# Substitutions in a minibinder against a trafficking protein particle complex subunit

The target was a trafficking protein particle complex subunit from Nosematidae.

Target sequence: MISYFFILNSSGSMIFSYQKSPKFDTNSLLVLCSSLHSLKYLISEISKPTHKDKFYFESQTISMYTTLTGISFIFVGNENTNQIFKKIYGDFCNFVMLDPFYILGMPINCEKFRPEQYF

Starting binder sequence: PSLADKFRALKNTLKEVLKDISDELSLIVAKAMIKELKKHLDVKDPAVRKEIKSMIKVLQDFVDNN

Co-folded model of the target and the binder:
Amino acid sequence: MISYFFILNSSGSMIFSYQKSPKFDTNSLLVLCSSLHSLKYLISEISKPTHKDKFYFESQTISMYTTLTGISFIFVGNENTNQIFKKIYGDFCNFVMLDPFYILGMPINCEKFRPEQYF
Amino acid sequence: PSLADKFRALKNTLKEVLKDISDELSLIVAKAMIKELKKHLDVKDPAVRKEIKSMIKVLQDFVDNN
Repeated sequence: MISYFFILNSSGSMIFSYQKSPKFDTNSLLVLCSSLHSLKYLISEISKPTHKDKFYFESQTISMYTTLTGISFIFVGNENTNQIFKKIYGDFCNFVMLDPFYILGMPINCEKFRPEQYF
Repeated sequence: PSLADKFRALKNTLKEVLKDISDELSLIVAKAMIKELKKHLDVKDPAVRKEIKSMIKVLQDFVDNN
């Protein structure tokens, strides 16, 4: 079950958010997601650059997938997110990135992009 | 700023944020950060290692008190 889902741009700004039960204000979500983003980048500076094709952050309740373009997909829940991520990333590419008016890193405003359908 | 300085800055940010936000999501995030940080205790730079340990303590204190 996915309780929260976020997409962050390469700067750590939130470009998409989902709460199953909207409980938290935007400031709390922004700060927590920004902190996760910062931690992930600092950890990547510890590692030698030989393994930077993908960057994963995974626990029992949080999964974070970062693309080569620096877009991060964060899932909060107690579920295997690998299959869900593949579907959402496919939809992101097809409905968001292929939109000729969308600029990568801007907030997502696309009615066809509904990642919650897979939760 | 050095890598250790950047880790210290993030730690100081977390101290302030965690004071103001004490909810289920903050606890989940803190636990996940602890688990990830523990994977990097073998870093060669002792200043970075010190700041990683310090950050783990800040996060663990938050978890223990919530």

All structures and effects were computed, by comparing predicted interfaces, and none was measured.

1. Binder Phe7 was changed to Tyr, Ile21 to Thr and His40 to Lys. Phe7 had rested on target Leu42 and Ile46, Ile21 on Ser28, and His40 on Ile43. The prediction was that these substitutions greatly weakened binding. Tyr7 and Lys40 formed hydrogen bonds to the target's Leu42 backbone and Ser47, respectively, while Thr21 made no lasting contact. The new bonds may not have repaid the cost of taking polar groups out of water.

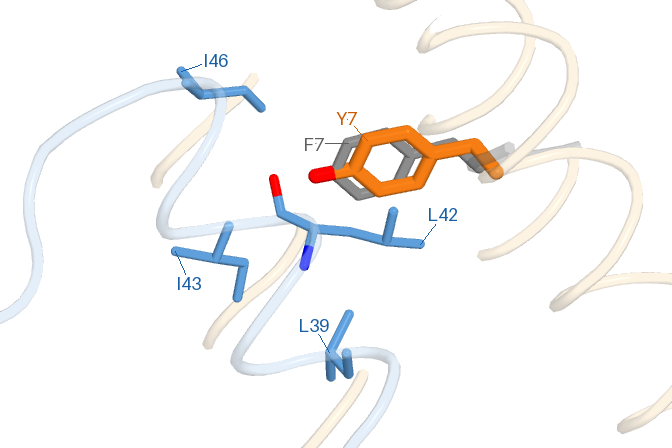
Phe7 to Tyr beside target Leu39, Leu42, Ile43 and Ile46, with the old side chain gray, the new one orange and target residues blue. Dashes in these pictures mark polar contacts in a single prediction; the discussion ignores those that don't recur across predictions.

2. Binder Lys6 was changed to Asn, Ile28 to Tyr and His40 to Phe. Lys6 had formed a salt bridge with target Glu45, Ile28 had touched Ile62 and Val76, and His40 had touched Ile43. In predicted binding, the variant was severely impaired. The salt bridge vanished, Phe40 reached further along the target helix, and Tyr28 turned toward target Phe57 and Gln60. Its ring perhaps fitted poorly against the hydrophobic strand residues.

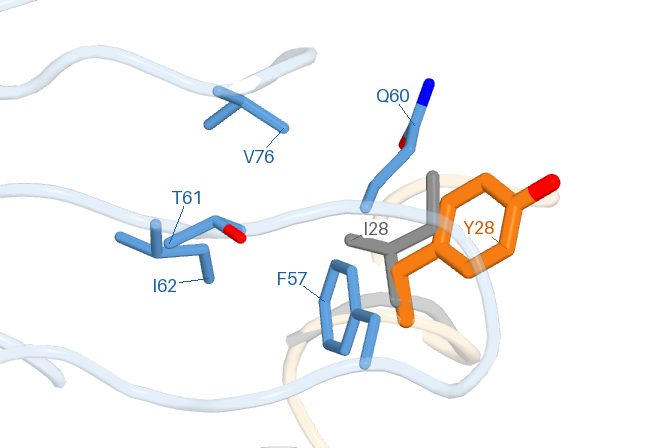
Ile28 to Tyr, with target Phe57, Gln60, Ile62 and Val76.

3. Binder Phe7, on target Leu42 and Ile46, was changed to Trp, and Glu36, on target Ile43 and Phe57, to Gln. Engagement with the target likely remained steady, and the parent sequence was kept. Gln36 had the same neighbors, while Trp7 also reached target Leu39 and Ile43. Binder Leu37 lost Leu39, possibly offsetting that gain.

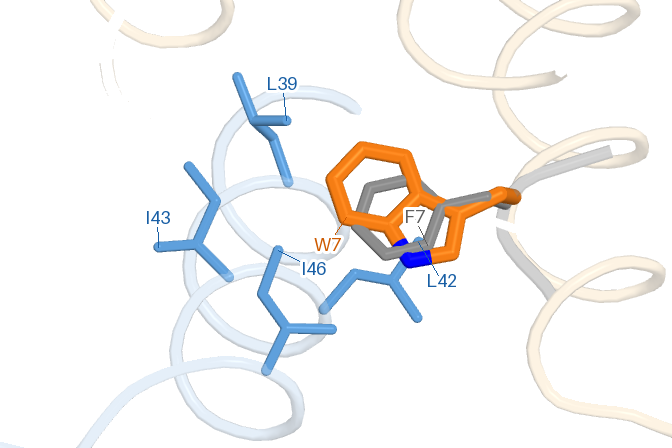
Phe7 to Trp, with target Leu39, Leu42, Ile43 and Ile46.

4. Binder Ile21 was changed to Glu, Leu25 to Val and Ala32 to Lys. Ile21 had touched target Ser28; Leu25 had met Tyr4, Phe24, Leu32 and Val76; and Ala32 had faced Phe57 and Ile62. The computed effect on binding was strongly unfavorable. The binder could not be placed reliably, so any explanation was tentative: valine may have underfilled its site, or lysine crowded a nonpolar surface.

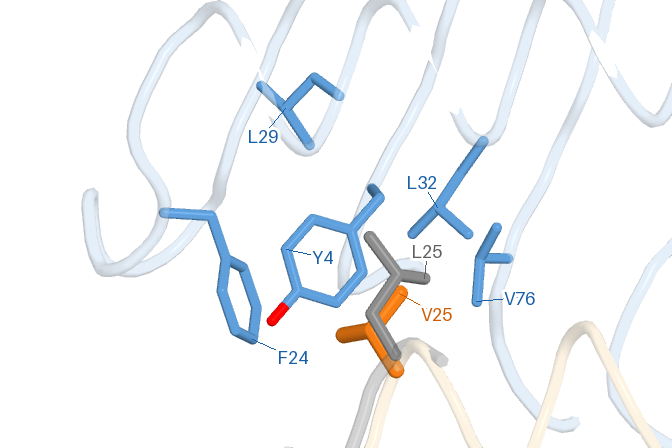
Leu25 to Val, overlaid on the parent's pose, with target Tyr4, Phe24, Leu32 and Val76.

5. Binder Phe7 was changed to Val, Leu14 to Val and Ala32 to Met. Phe7 had covered target Leu42 and Ile46, Leu14 had grazed Ser35, and Ala32 had faced Phe57 and Ile62. Modelling suggested much weaker binding. Again no dependable arrangement emerged. Both enlargements of Ala32 had accompanied this result, hinting at limited room, although the valines, which favor helices poorly, could also have been responsible.

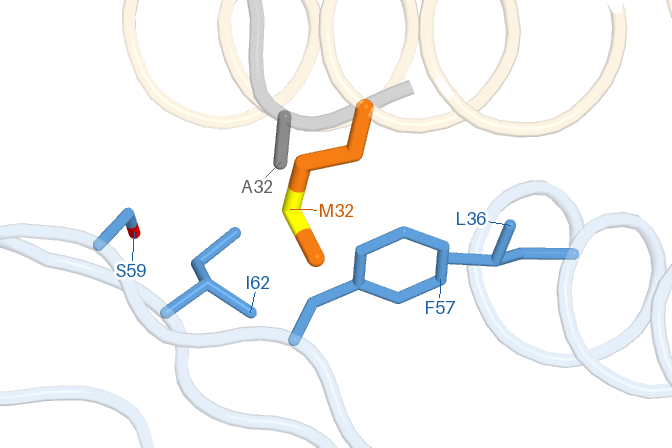
Ala32 to Met, with target Leu36, Phe57 and Ile62.

6. Binder Ile21, on target Ser28, was changed to Ser, and Glu36, on target Ile43 and Phe57, to Gln. Predicted binding was improved, and this variant became the parent sequence. Ser21 had no persistent partner, but Gln36 touched target Phe55 and hydrogen-bonded to the Lys54 backbone. An amide can donate such a bond, as a carboxylate cannot. Since Gln36 had brought no net gain in step 3, the loop substitution may also have mattered.

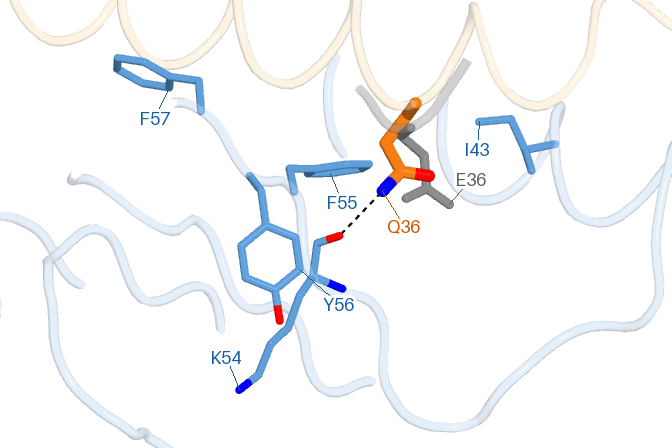
Glu36 to Gln, with target Ile43, Lys54, Phe55 and Phe57.

7. Binder Lys6 was changed to Arg, Phe7 to Trp and Leu25 to Phe. Lys6 had paired with target Glu45, Phe7 had covered Leu42 and Ile46, and Leu25 had met Tyr4, Phe6, Phe24 and Val76. Engagement likely intensified, and all these substitutions were carried forward. Arg6 lay on target Leu42 without a salt bridge, Trp7 added Leu39 and Ile43, and Phe25 sat among Tyr4, Phe6, Leu29, Leu32 and Cys33. The larger rings plausibly buried more hydrophobic surface.

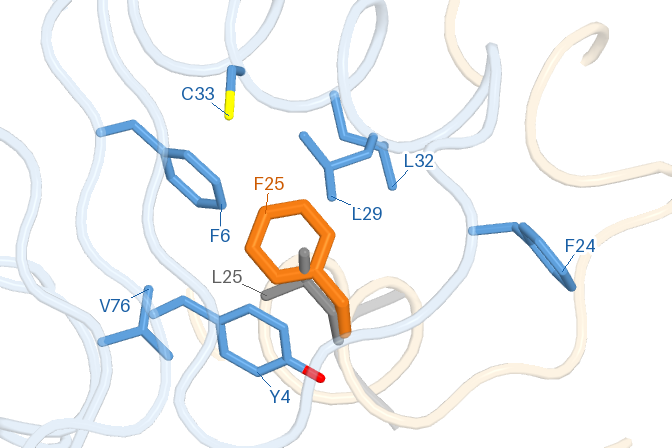
Leu25 to Phe, with target Tyr4, Phe6, Leu29, Leu32 and Cys33.

8. Binder Val17 was changed to Thr, Ser22 to Ala and Met55 to Ile. Only Val17 had consistently touched the target, at Ser28, Val31 and Leu32. The predicted effect was favorable, making this the new parent sequence. Thr17, similar in shape to valine, kept the same partners, and the other positions stayed off the interface. The contacts offered no clear explanation.

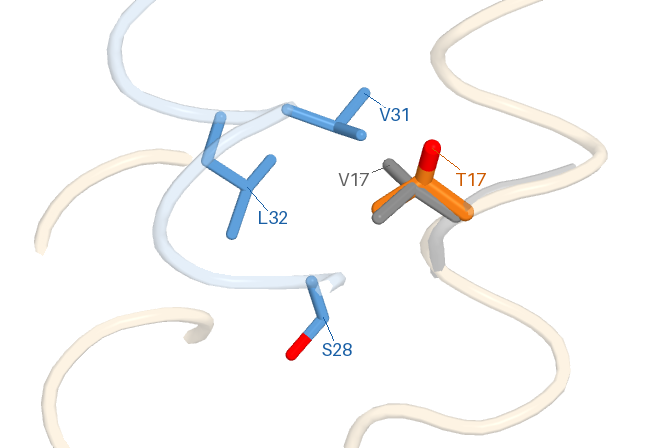
Val17 to Thr, with target Ser28, Val31 and Leu32.

9. Binder Lys35, against target Tyr56, was changed to Leu, and Ile52, which skimmed target Ile46, to Ala. The expectation was that binding stayed essentially unchanged, so neither substitution was retained. Leu35 added target Phe57, while Ala52 lost touch with the target. Both positions appeared peripheral, though opposing effects could have cancelled.

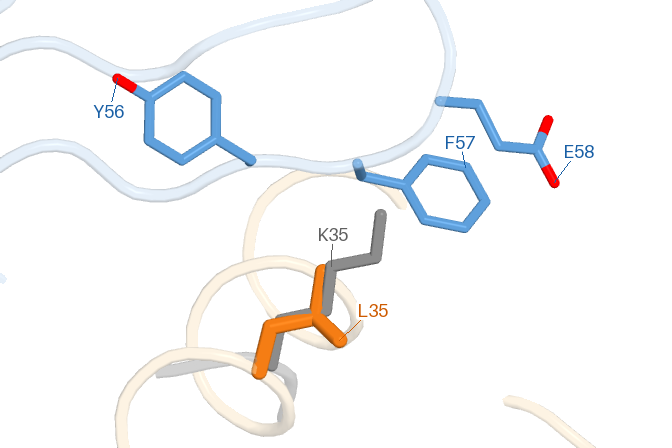
Lys35 to Leu, with target Tyr56, Phe57 and Glu58.

10. Binder Thr17 was changed to Trp, Ile28 to Thr and Leu37 to Asp. Thr17 had touched target Ser28, Val31 and Leu32; Ile28 had met Gln60, Ile62 and Val76; and Leu37 had rested on Leu39. Modelled binding was heavily impaired. Trp17 lost Ser28, Thr28 made no stable contact, and Asp37 only brushed Leu39. Placing polar groups opposite hydrophobic patches was a probable cause.

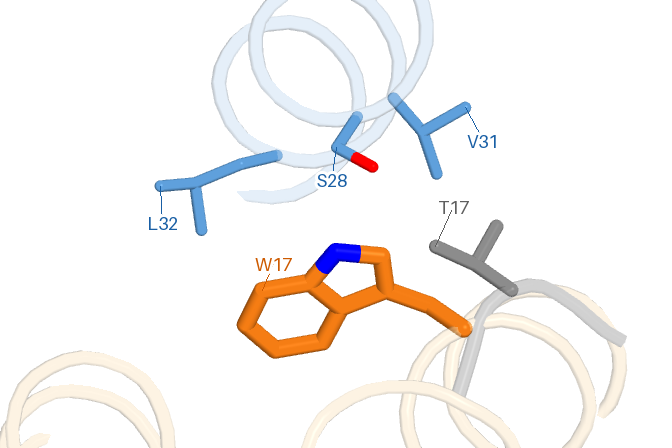
Thr17 to Trp, with target Ser28, Val31 and Leu32.

11. Binder Arg6 was returned to Lys and Trp7 to Phe, and Phe25 was changed to Met. Arg6 had touched target Leu42, Trp7 had spanned Leu39, Leu42 and Ile43, and Phe25 had occupied the site around Tyr4 and Cys33. Engagement likely faded sharply. The salt bridge to target Glu45 returned, but Phe7 lost Leu39 and Ile43, and Met25 traded Leu32 and Cys33 for Phe24 and Val76. As in step 7, aromatic packing seemed to outweigh the ion pair.

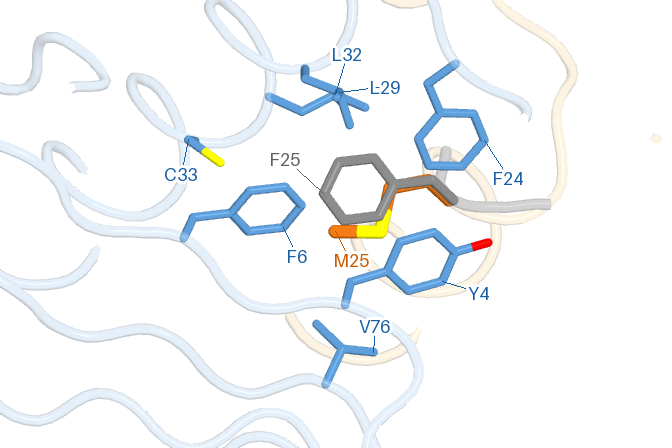
Phe25 to Met, with target Tyr4, Phe6, Phe24, Leu32, Cys33 and Val76.

12. Binder Thr17 was changed to Ile, Gln36 to Lys and His40 to Phe. Thr17 had touched target Ser28, Val31 and Leu32; Gln36 had met Ile43 and Phe55; and His40 had covered Ile43 and Ile46. The computed effect was unfavorable. Ile17 lost Leu32, Lys36 exchanged Phe55 for Phe57, and Phe40 gained nothing. Binder Phe25 also left target Cys33, suggesting a slightly disturbed fit.

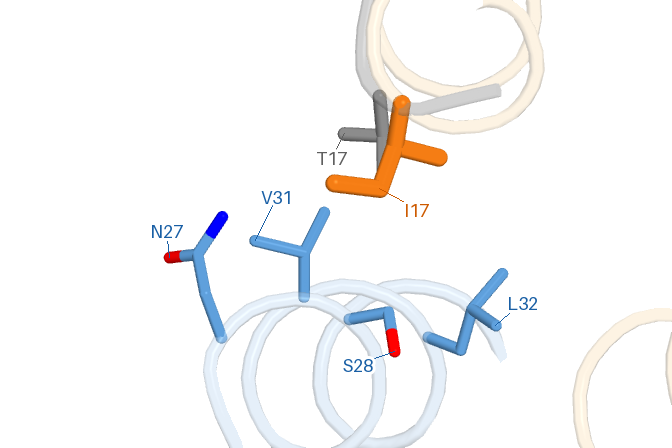
Thr17 to Ile, with target Ser28, Val31 and Leu32.

13. Binder Leu3 was changed to Met, Arg6 to Gln and Phe25 to Trp. Leu3 had touched target Glu45, Arg6 had touched Leu42, and Phe25 had met Tyr4, Phe6, Leu29, Leu32 and Cys33. The prediction was that binding weakened greatly. Met3 and Gln6 kept those partners, while Trp25 left Tyr4 and spread to Phe24, Leu36 and Val76. The indole may have been too bulky, although removing a positive charge near target Glu45 could also have hurt.

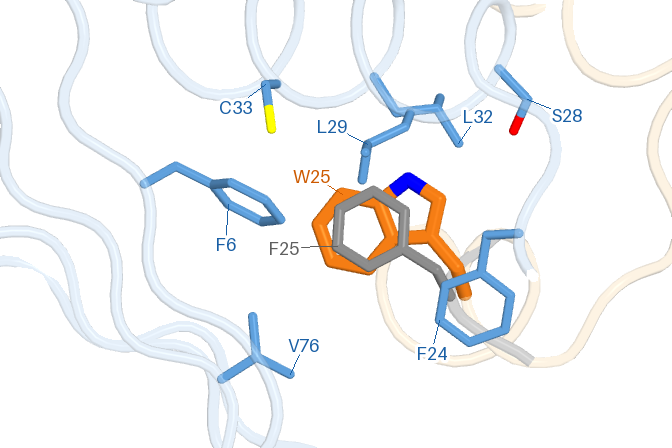
Phe25 to Trp, with target Phe6, Phe24, Leu29, Leu32, Cys33 and Val76.

14. Binder Trp7 was changed to Leu, Gln36 to Asp and Val48 to Tyr. Trp7 had spanned target Leu39, Leu42 and Ile43; Gln36 had met Ile43 and Phe55; and Val48 had grazed Ile46. Predicted binding was badly impaired. Tyr48 settled on Ile46, but Leu7 retained only Leu42, and Asp36 lay near target Asp53. Lost packing and charge repulsion were both plausible causes.

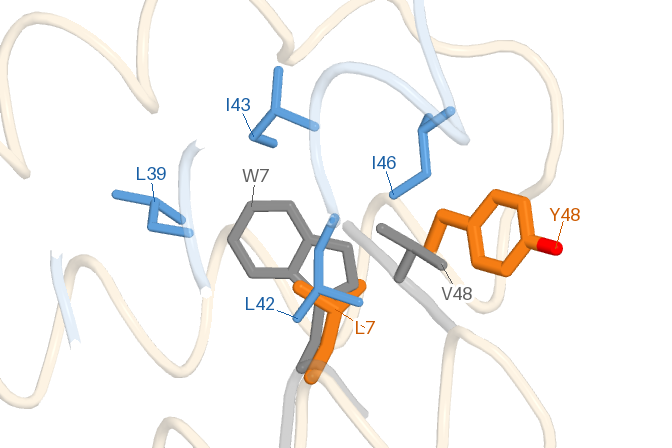
Trp7 to Leu and Val48 to Tyr, with target Leu39, Leu42, Ile43 and Ile46.

15. Binder Val29, on target Leu32 and Leu36, was changed to Ala, and Leu37, on target Leu39, to Ile. Engagement likely faded. Ile37 kept its partner, but Ala29 lost both leucines and scarcely reached target Ile62. Its methyl group probably left a gap in the hydrophobic center of the interface.

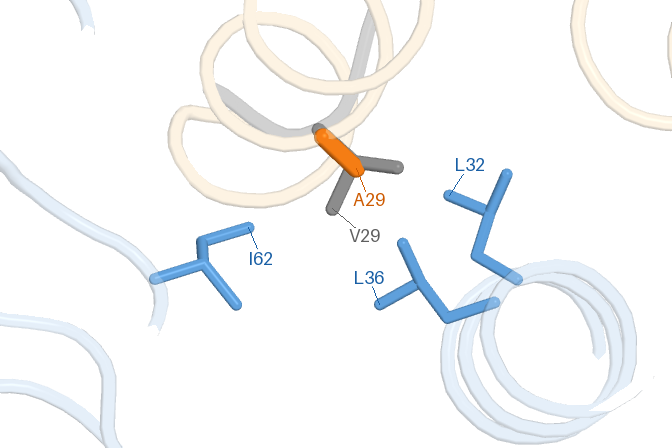
Val29 to Ala, with target Leu32, Leu36 and Ile62.

16. Binder Ile28, on target Gln60, Ile62 and Val76, was changed to Lys, and Val48, at the edge of target Ile46, to Ile. The modelled effect was strongly unfavorable. Ile48 remained marginal, while Lys28 hydrogen-bonded to Gln60 and traded Ile62 for Phe57. Like tyrosine and threonine before it, lysine apparently could not replace isoleucine's nonpolar fit.

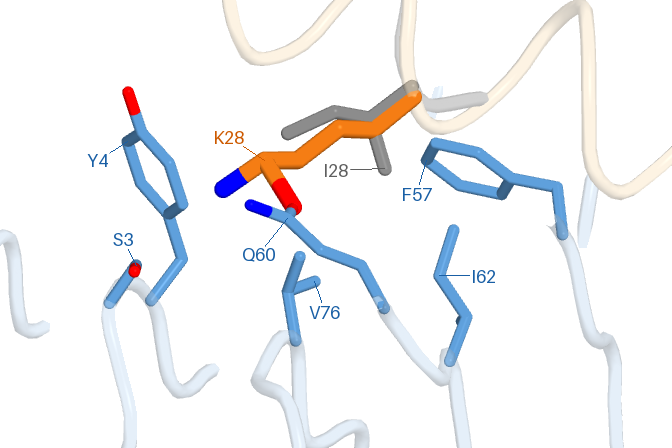
Ile28 to Lys, with target Phe57, Gln60, Ile62 and Val76.

The best design came from step 8 and was predicted to bind far better than the start, with a confidently modelled interface. It carried Arg6, Trp7, Thr17, Ser21, Ala22, Phe25, Gln36 and Ile55.

Final binder sequence: PSLADRWRALKNTLKETLKDSADEFSLIVAKAMIKQLKKHLDVKDPAVRKEIKSIIKVLQDFVDNN

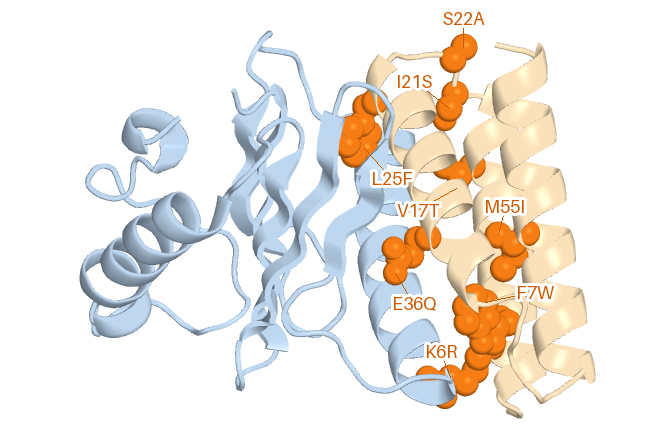
The final complex, with the target pale blue, the binder pale orange and side chains that differ from the start as orange spheres.

The predictions favored a largely hydrophobic binder face, although grouped substitutions left individual preferences inferred. Binder Trp7, supported by Leu10, Met33, Leu37 and His40, covered the target helix from Ser35 to Ile46. Position 25 favored phenylalanine, over leucine, methionine or tryptophan, in the site bounded by target Tyr4, Phe6 and Cys33. Binder positions 28 and 29 favored branched nonpolar side chains, against target Ile62 and Val76 and against Leu32 and Leu36, respectively, while position 32 favored a small alanine.

At the margins, the predictions favored compact binder residues at 17 and 21, near target Ser28, and neutral glutamine at 36. They disfavored shrinking binder positions 7 or 29, enlarging 32, and placing polar groups at 28 or acids at 36 or 37. Added hydrogen bonds or a salt bridge did not appear to compensate for lost hydrophobic packing.